A phenylalanine on a β-strand is the only aromatic residue in this site on FMN reductase from a Saprospiraceae bacterium. Around it, strands, helices and loops offer a mixture of aliphatic, polar and charged side chains to a 70-residue minibinder.

Target sequence: MKNRCTLIQASSRSNGDTGIFSNKLRQHFDVNFVDLNALQIGQYDYEEKNRDDDFIPTISNIINISDTIILLTPIYWYTMSGLLKTFLDRFTDLLKNEISTGRKLRGMNLGYMSVSNDENLSYDFEMPVRMSAEYLGMKYLGHEHFSVNGGWVSELSIEKLKKYMDKLTI

Starting binder: SERDERIVALLDEYRDEAEEDGDHQAMFALFTAKAGIAHGKKSPEDILEFYADDGDEEMLAIFRRIFDEA

Here is the predicted structure of the unmutated complex.
């Protein structure tokens, strides 16, 4: 049985460096996996034009099988991917139209992982997700950054991954 | 394509059966595969490769059966 942890990959390229990192993570840890690029999740719409897309069934399924959600994103222009941002914007539906589903997020763990060629970041990458977790009543587990260079996950990144996952006690 | 539409229909049927059985992991796998194929973002071969790499022989067998039936 898979752990009650779901890894959400938010890259517009399913097989890019972010995908390489997620494959390495899944080789070491038995997590559920979601490729957001394979889903139809439209932008938040005040007129609910996207209400029947993949968002609600996806987040509902994740909640059913998980105690922990990990967001995995490449870095685009010093922040999360547009795909991840679109997904997070849809959480507004959980506060308005799907309140019972949104309440189930309370007490869940939320992790945040980023991938780039750089080993470290010198700026506050995590703030939007940290504050979103706090607002939703989720337990924010912190951010960690991982390096993938030329299709290879660095040895330092593997060490950081193991330390991060050990802290989750999943 | 006509085959993709047939595949999506079969994925829905298998998902409904998994729901009746309370198999939430299979429901999730079938839902994500359907979404990827229906939106032209994944091929049957992509799905088979993912579950082969993942080592999930039960889901791999189910997807092979669906894709062979279509």
């Amino acid at each position: 049985m898979k752990n009650r942890c779901t890894l959400i990959q938010a890259s517009s390229r399913s097989n890019g460096d972010t995908g390489i990192f997620s494959n390495k993570l899944r080789q070491h840890f038995d997590v559920n996996f979601v490729d957001l690029n394979a889903l139809q999740i439209g932008q938040y719409d005040y007129e609910e034009k996207n209400r029947d897309d993949d968002f609600i069934p996806t987040i509902s399924n994740i909640i059913n099988i998980s105690d922990t959600i990990i967001l995995l994103t490449p870095i685009y222009w010093y922040t999360m991917s547009g795909l991840l941002k679109t997904f997070l914007d849809r959480f507004t539906d959980l506060l308005k139209n799907e309140i019972s589903t949104g309440r189930k997020l309370r007490g869940m763990n939320l992790g945040y992982m980023s991938v780039s060629n750089d080993e470290n970041l010198s700026y506050d990458f995590e703030m939007p997700v940290r504050m979103s977790a706090e607002y939703l009543g989720m337990k924010y587990l912190g951010h960690e950054h991982f390096s993938v260079n030329g299709g290879w996950v660095s040895e330092l990144s593997i060490e950081k991954l193991k330390k991060y996952m050990d802290k989750l006690t999943i | 394509s006509e085959r993709d539409e047939r595949i999506v229909a079969l994925l829905d049927e298998y998902r409904d059966e998994a729901e009746e059985d309370g198999d939430h992991q299979a429901m999730f796998a079938l839902f994500t595969a359907k979404a990827g194929i229906a939106h032209g973002k994944k091929s049957p071969e992509d799905i088979l490769e993912f579950y082969a790499d993942d080592g999930d022989e039960e889901m791999l067998a189910i997807f092979r059966r669906i894709f062979d039936e279509a």

Every structure and binding verdict here comes from computer prediction, not from measurement.

The binder begins with its second helix against the target. Binder F28 rests on target V34, N61, I62 and I65, and binder F31 on target P57 and T58. Binder G36, H39 and K41 meet the target's 37–40 stretch, while binder K42 pairs with target D35. From the third helix, binder F50 lies on target R26 and F33, and binder D54 forms salt bridges with target K2 and R26. Both chains have a D54.

All replacements are in the binder. Each candidate is compared with the parent, the best design so far, which stays in place unless outperformed.

## Candidate 1

What does Q25V/F28Q do to the starting binder?

Prediction: Computed binding goes down sharply, and no reliable pose emerges. Binder Q25 only grazes the target, whereas F28 covers the patch around target V34 and I65. A polar amide probably suits that largely hydrophobic surface poorly, though the two replacements are not tested apart.

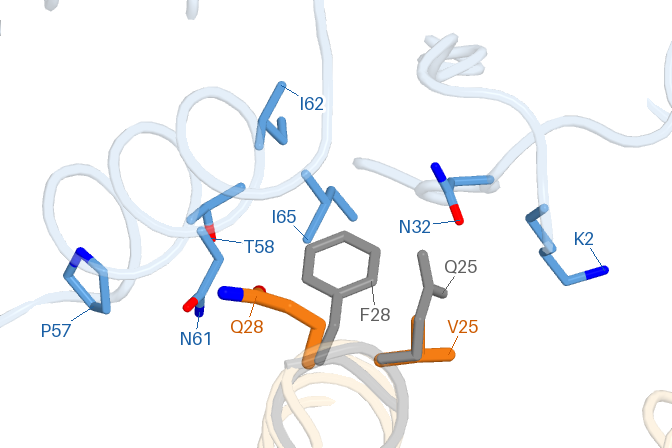
Q25V/F28Q laid onto the parent's pose near target N32, N61, I62 and I65, with old side chains gray, new ones orange and target residues blue. Here and below, any dashes link polar atoms that lie close in one sampled model; only those that persist from model to model count as bonds in the text.

## Candidate 2

How does F31I/K42G fare?

Prediction: It is strongly disfavored by the calculation, with no dependable pose. The parent's F31 lies on target P57 and T58, and its K42 pairs with target D35. Isoleucine offers no flat ring and glycine no charge; either loss could matter.

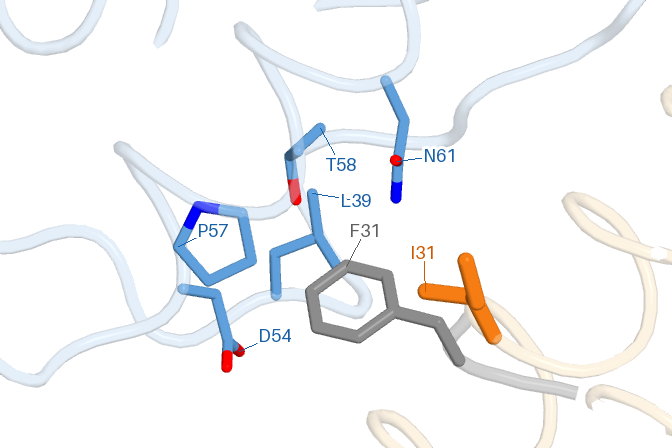
F31I beside target P57 and T58.

## Candidate 3

What follows from D54A alone?

Prediction: Computed binding is essentially unchanged, and the parent stays. The salt bridges to target K2 and R26 disappear, and alanine only brushes target N23, R26 and Q27. Meanwhile, binder Q25 gains hydrogen bonds to target D30 and V31. Either the bridges contribute little, as is common at exposed sites, or the new contacts compensate.

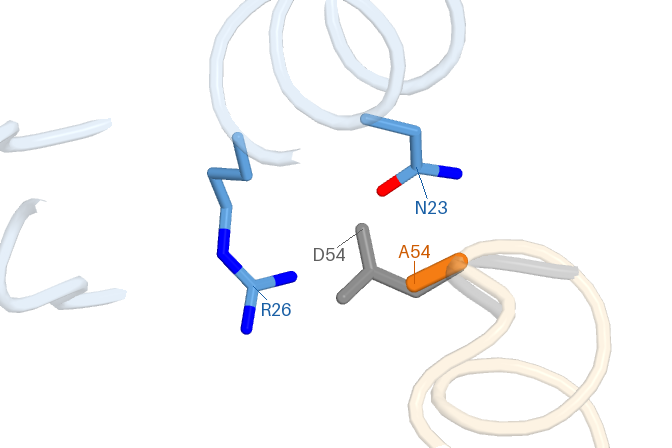
D54A near target N23 and R26, with the old binder laid onto the new pose.

## Candidate 4

Where does F31M/K42M leave the design?

Prediction: It holds level in silico and is not kept. Binder M31 retains target T58 but loses P57, while M42 gives up the bridge to target D35. Binder Q25 again finds target D30. Flexible methionines may preserve enough of the fit to make the ring and the charge dispensable.

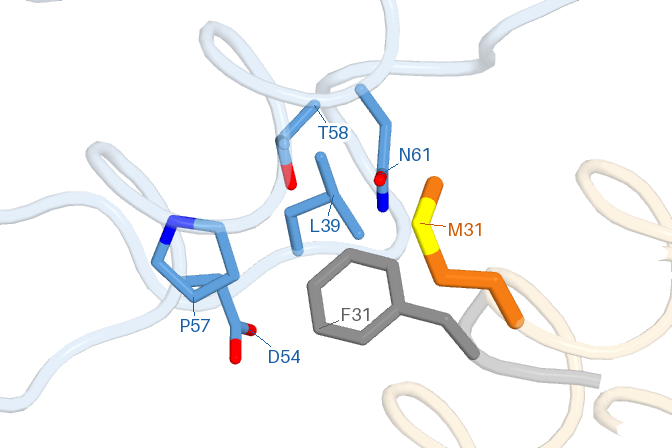
F31M beside target P57 and T58.

## Candidate 5

What is the effect of F28I/F31I/K41Q?

Prediction: This candidate underperforms in silico, and its placement is uncertain. Both rings become β-branched side chains, which may fit the target's V34–I65 and P57–T58 patches less well. The lysine that hydrogen-bonds to the backbone of target N37 and L39 also goes, so no single cause stands out.

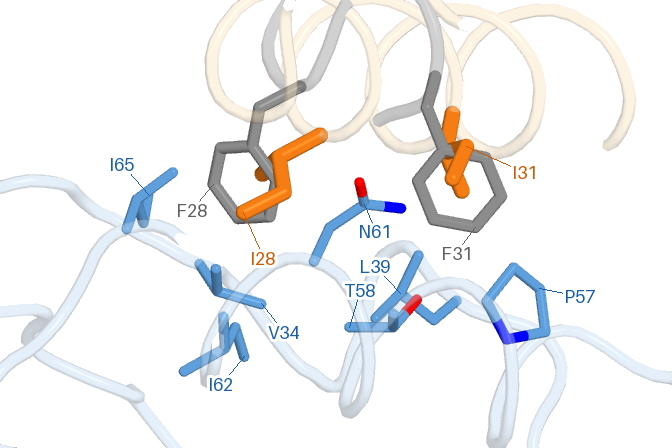
F28I/F31I among target V34, P57, T58, I62 and I65.

## Candidate 6

How does the calculation treat Q25K?

Prediction: Computed binding goes up, and this becomes the parent. Where glutamine hardly reaches the target, binder K25 forms a salt bridge with target D30, and both packs against and makes a backbone hydrogen bond with target N32. A long, positive side chain appears well matched to this acidic loop. Elsewhere, binder K42 gains a hydrogen bond to target S14, and binder D54 one to target N23.

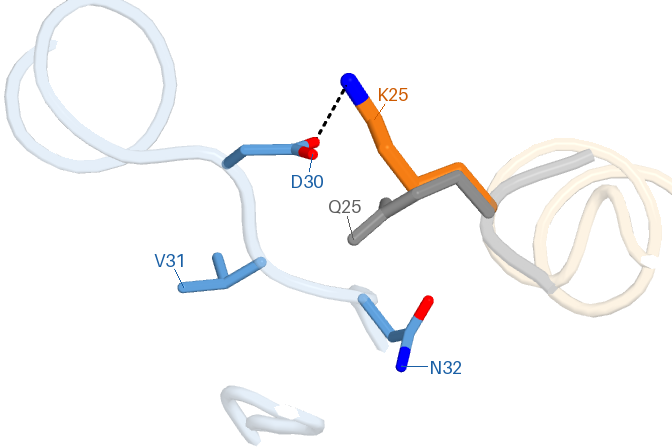
Q25K near target D30, V31 and N32, with the old binder laid onto the new pose.

## Candidate 7

What happens with K41Y/F50E?

Prediction: A large drop in computed binding follows, without a credible pose. Tyrosine cannot mimic the amine that binder K41 offers to the backbone of target N37 and L39. Glutamate puts a charge where binder F50 lies on target F33. Either mismatch could be responsible.

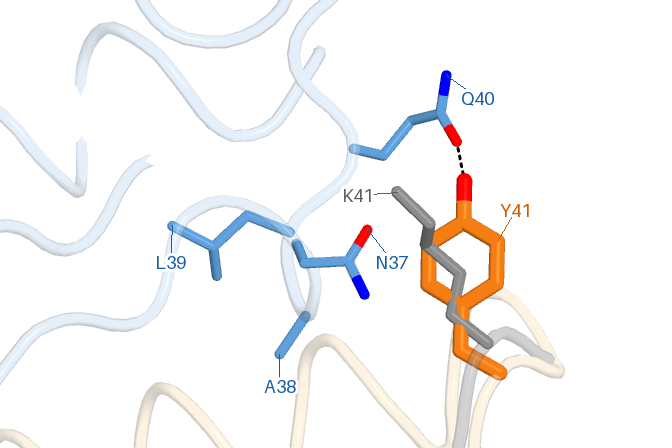
K41Y beside target N37, A38, L39 and Q40.

## Candidate 8

What does F28Y do by itself?

Prediction: The calculation strongly disfavors it and finds no reliable pose. Binder F28 sits among target N32, V34, N61, I62 and I65. Tyrosine adds only a hydroxyl, which suggests that this niche lacks either the room or a partner for a polar tip.

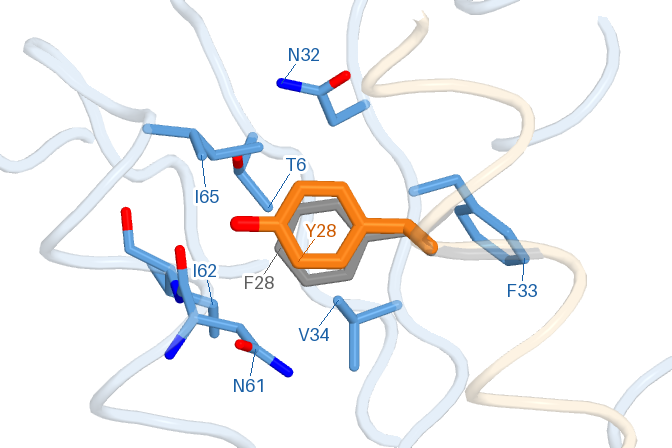
F28Y laid onto the parent's pose among target V34, N61, I62 and I65.

## Candidate 9

How does D12E/F28L compare with the parent?

Prediction: It outperforms the parent by a wide margin in silico and takes its place. Binder L28 keeps target N32, V34 and I65 but releases N61 and I62. Binder M27 now packs against target I65, while binder K41 loses its bond to target N37. Position 12 has no lasting target contact before or after, so a better fit of the smaller leucine is the likelier explanation, although E12 could act indirectly.

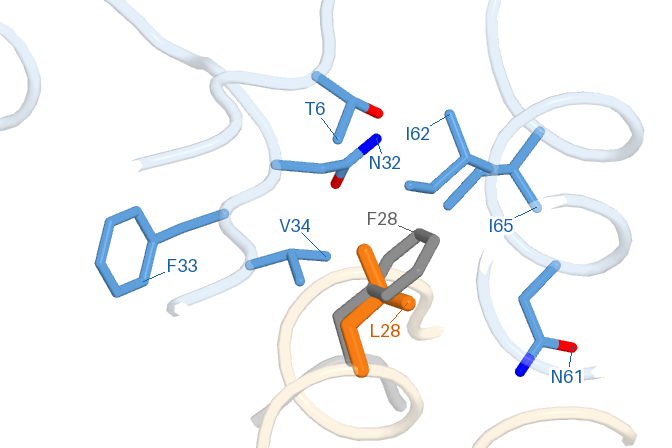
F28L among target N32, V34 and I65.

## Candidate 10

What comes of H39Q?

Prediction: Computed binding falls steeply. Like histidine, glutamine lies against target Q40 and hydrogen-bonds to target D54. Binder F50 loses touch with target S14, but the contacts do little to explain so large a fall.

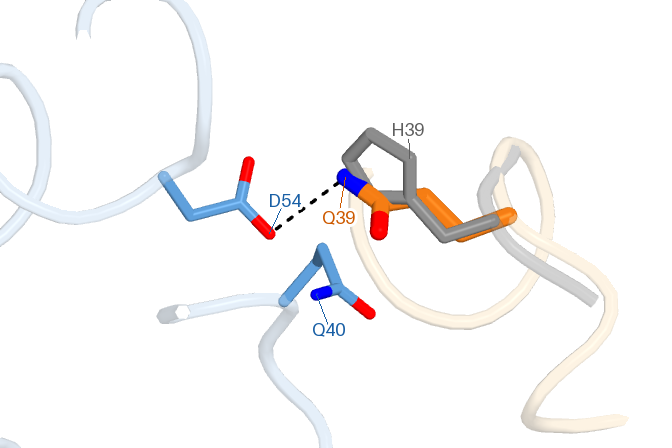
H39Q with target Q40 and D54.

## Candidate 11

How is H24R/A35Y/D54Y judged?

Prediction: It is heavily disfavored by the calculation. Binder R24 keeps target I65 but approaches target R4, a likely repulsion. Binder Y35 packs on target L39 and D54, which alanine only skims. Binder Y54 trades a salt bridge with target R26 for packing and a backbone hydrogen bond. Binder K42 regains target D35, but K25, M27 and F50 each lose packing, so the larger side chains may displace the binder.

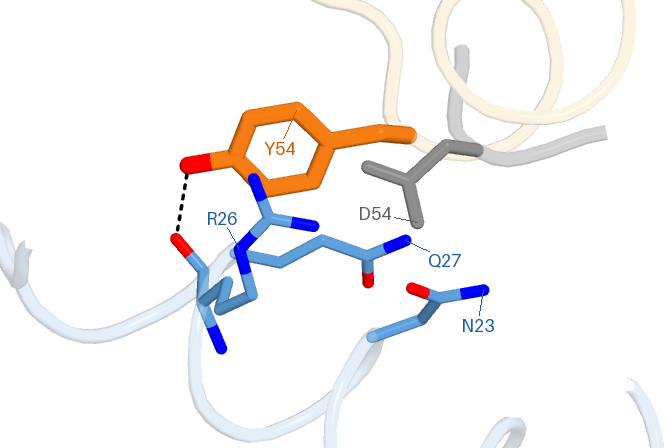
D54Y near target N23, R26 and Q27.

## Candidate 12

What does H24V change?

Prediction: The candidate badly underperforms in silico. Valine still touches target I65, but binder K25 loses its packing on target N32, and binder M27 leaves target I65. Histidine may help seat this end of the helix in a way that hydrophobic contact alone does not.

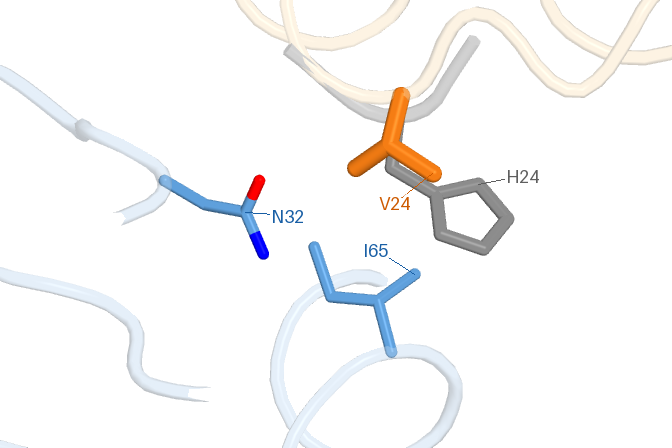
H24V near target N32 and I65.

## Candidate 13

Which way does T32Y move the design?

Prediction: Computed binding goes far down, and no pose can be trusted. Binder T32 lies just at the edge of contact with target D35, A38 and L39. That gap is probably too narrow for a tyrosine ring.

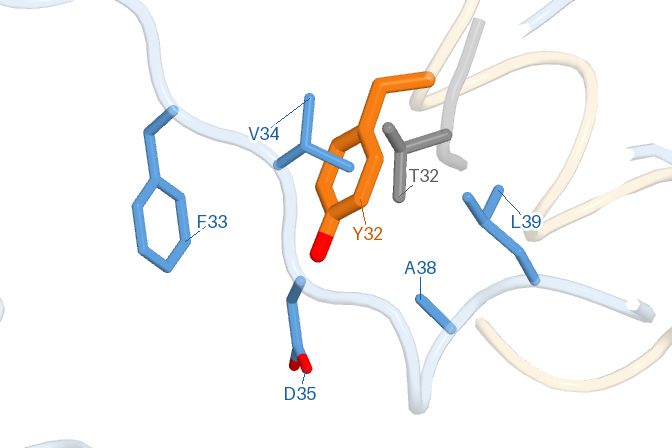
T32Y facing target D35, A38 and L39.

## Candidate 14

What is the verdict on F31K/H39N/F50Y?

Prediction: The calculation disfavors it strongly, leaving its position unresolved. Lysine brings charge to target P57 and T58, asparagine may fall short of target D54, and tyrosine adds a hydroxyl near target S14 and F33. Their effects cannot be separated.

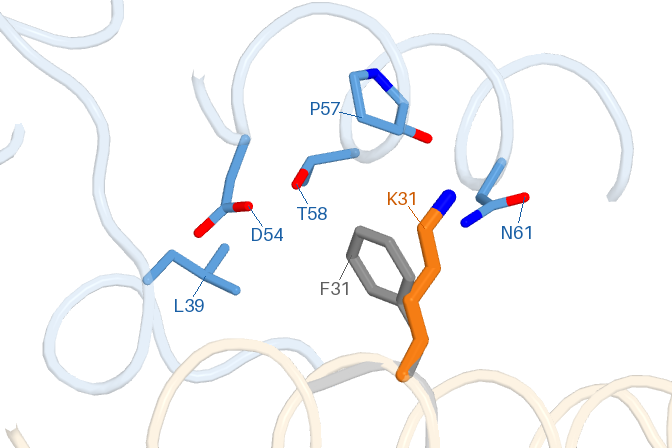
F31K laid onto the parent's pose beside target P57 and T58.

## Candidate 15

How does A35R/K42D/D54P perform?

Prediction: It falls far below the parent in silico, with no convincing pose. Arginine may crowd target A38 and L39. Aspartate reverses the charge at binder position 42, near target D35, and proline could distort the third helix where it meets target N23 and R26.

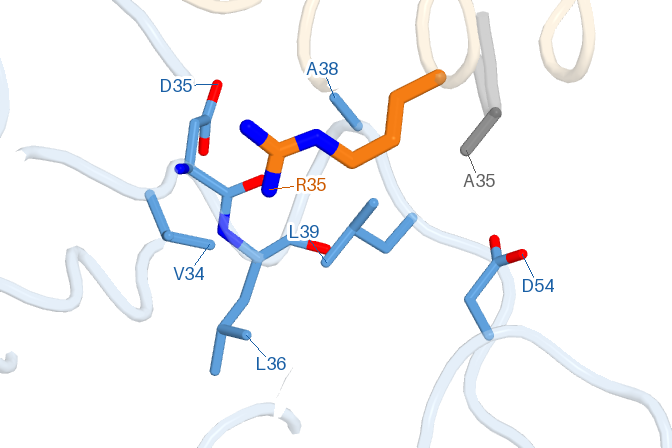
A35R laid onto the parent's pose near target A38, L39 and D54.

## Candidate 16

What results from R15Q/F50M/D54A?

Prediction: The calculation favors it, making it the new parent. Binder M50 keeps target F33 and exchanges S14 for D35. Binder A54 packs on target N23 and R26 in place of aspartate's polar bonds, and Q15 gives up a faint contact with target N61. Binder K42 bridges to target D35 and binder D53 gains a backbone hydrogen bond with target Q27, although binder K25 and L28 stop packing on target N32. The third helix may settle more snugly. D54A alone is neutral in an earlier parent, and the credit here belongs to the combination.

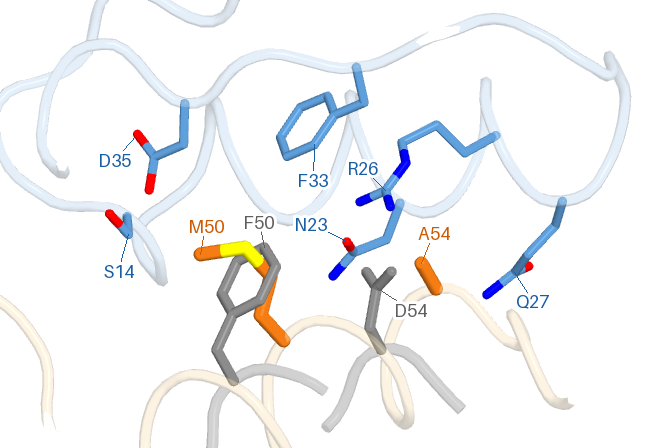
F50M/D54A with target N23, R26, F33 and D35.

## Candidate 17

What does D23V/G36L bring?

Prediction: Computed binding drops greatly, and the pose becomes unreliable. Binder D23 has no persistent target contact, but G36 comes close enough to hydrogen-bond backbone to backbone with target A38. Leucine probably blocks that approach, though valine could also disturb the binder's loop.

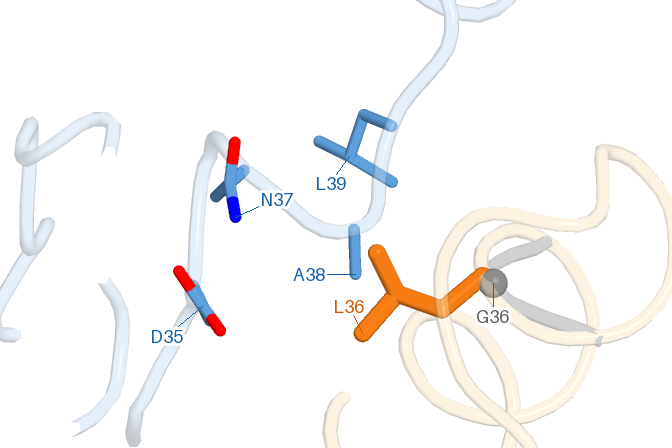
G36L laid onto the parent's pose against target N37, A38 and L39.

## Candidate 18

Where does H24Y/A35I/D53N stand?

Prediction: It underperforms the parent in silico. Binder Y24 retains target I65, N53 retains the bond with target Q27, and I35 adds packing on target L39 and D54. Binder K25 regains target N32, but the backbone bond between binder G36 and target A38 is lost. Extra bulk at position 35 may push its neighbor away.

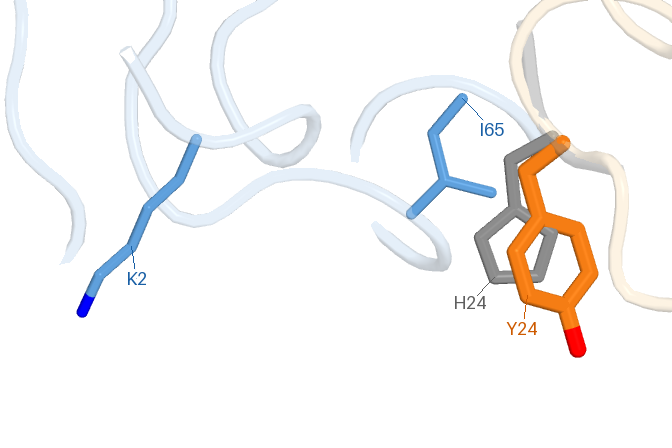
H24Y near target K2 and I65.

## What the target wants

Candidate 16 is the best design, combining D12E/R15Q/Q25K/F28L/F50M/D54A. Its modelled interface is confident, and its computed binding is far above that of the start.

Final binder: SERDERIVALLEEYQDEAEEDGDHKAMLALFTAKAGIAHGKKSPEDILEMYADAGDEEMLAIFRRIFDEA

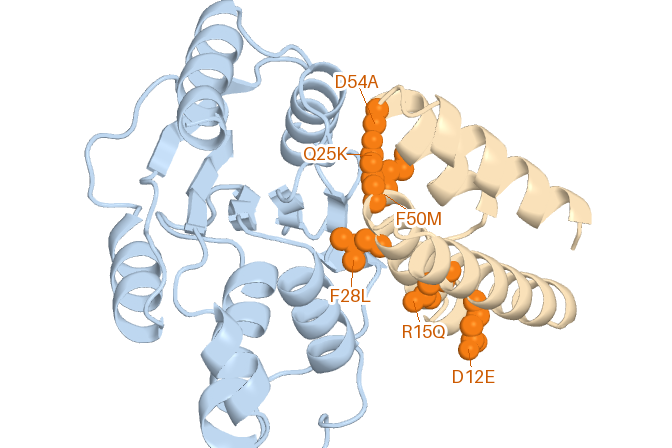
The final complex, with the target pale blue, the binder pale orange and side chains that differ from the start as orange spheres.

The predictions favor a nonpolar center on the binder's second helix: leucine at 28 against target V34 and I65, and phenylalanine at 31 on target P57 and T58, with methionine apparently tolerated there. They favor lysine at 25 for target D30, and keeping the histidines at 24, on target I65, and at 39, by target Q40 and D54.

Small residues appear to suit binder positions 32, 35 and 36, where the helix passes close to target A38 and L39. In the following loop, the best design keeps K41 on the backbone of target L39 and K42 by target S14 and D35, although the latter charge seems optional. On the third helix, the favored combination sets methionine at 50 on target F33 and alanine at 54 against target N23 and R26, with no salt bridge needed.

The calculations argue against a polar tip at binder position 28 and bulk at 32. Less directly, they warn against bulk at 35 or 36, β-branching at 28 or 31, and a positive charge at 24, near target R4.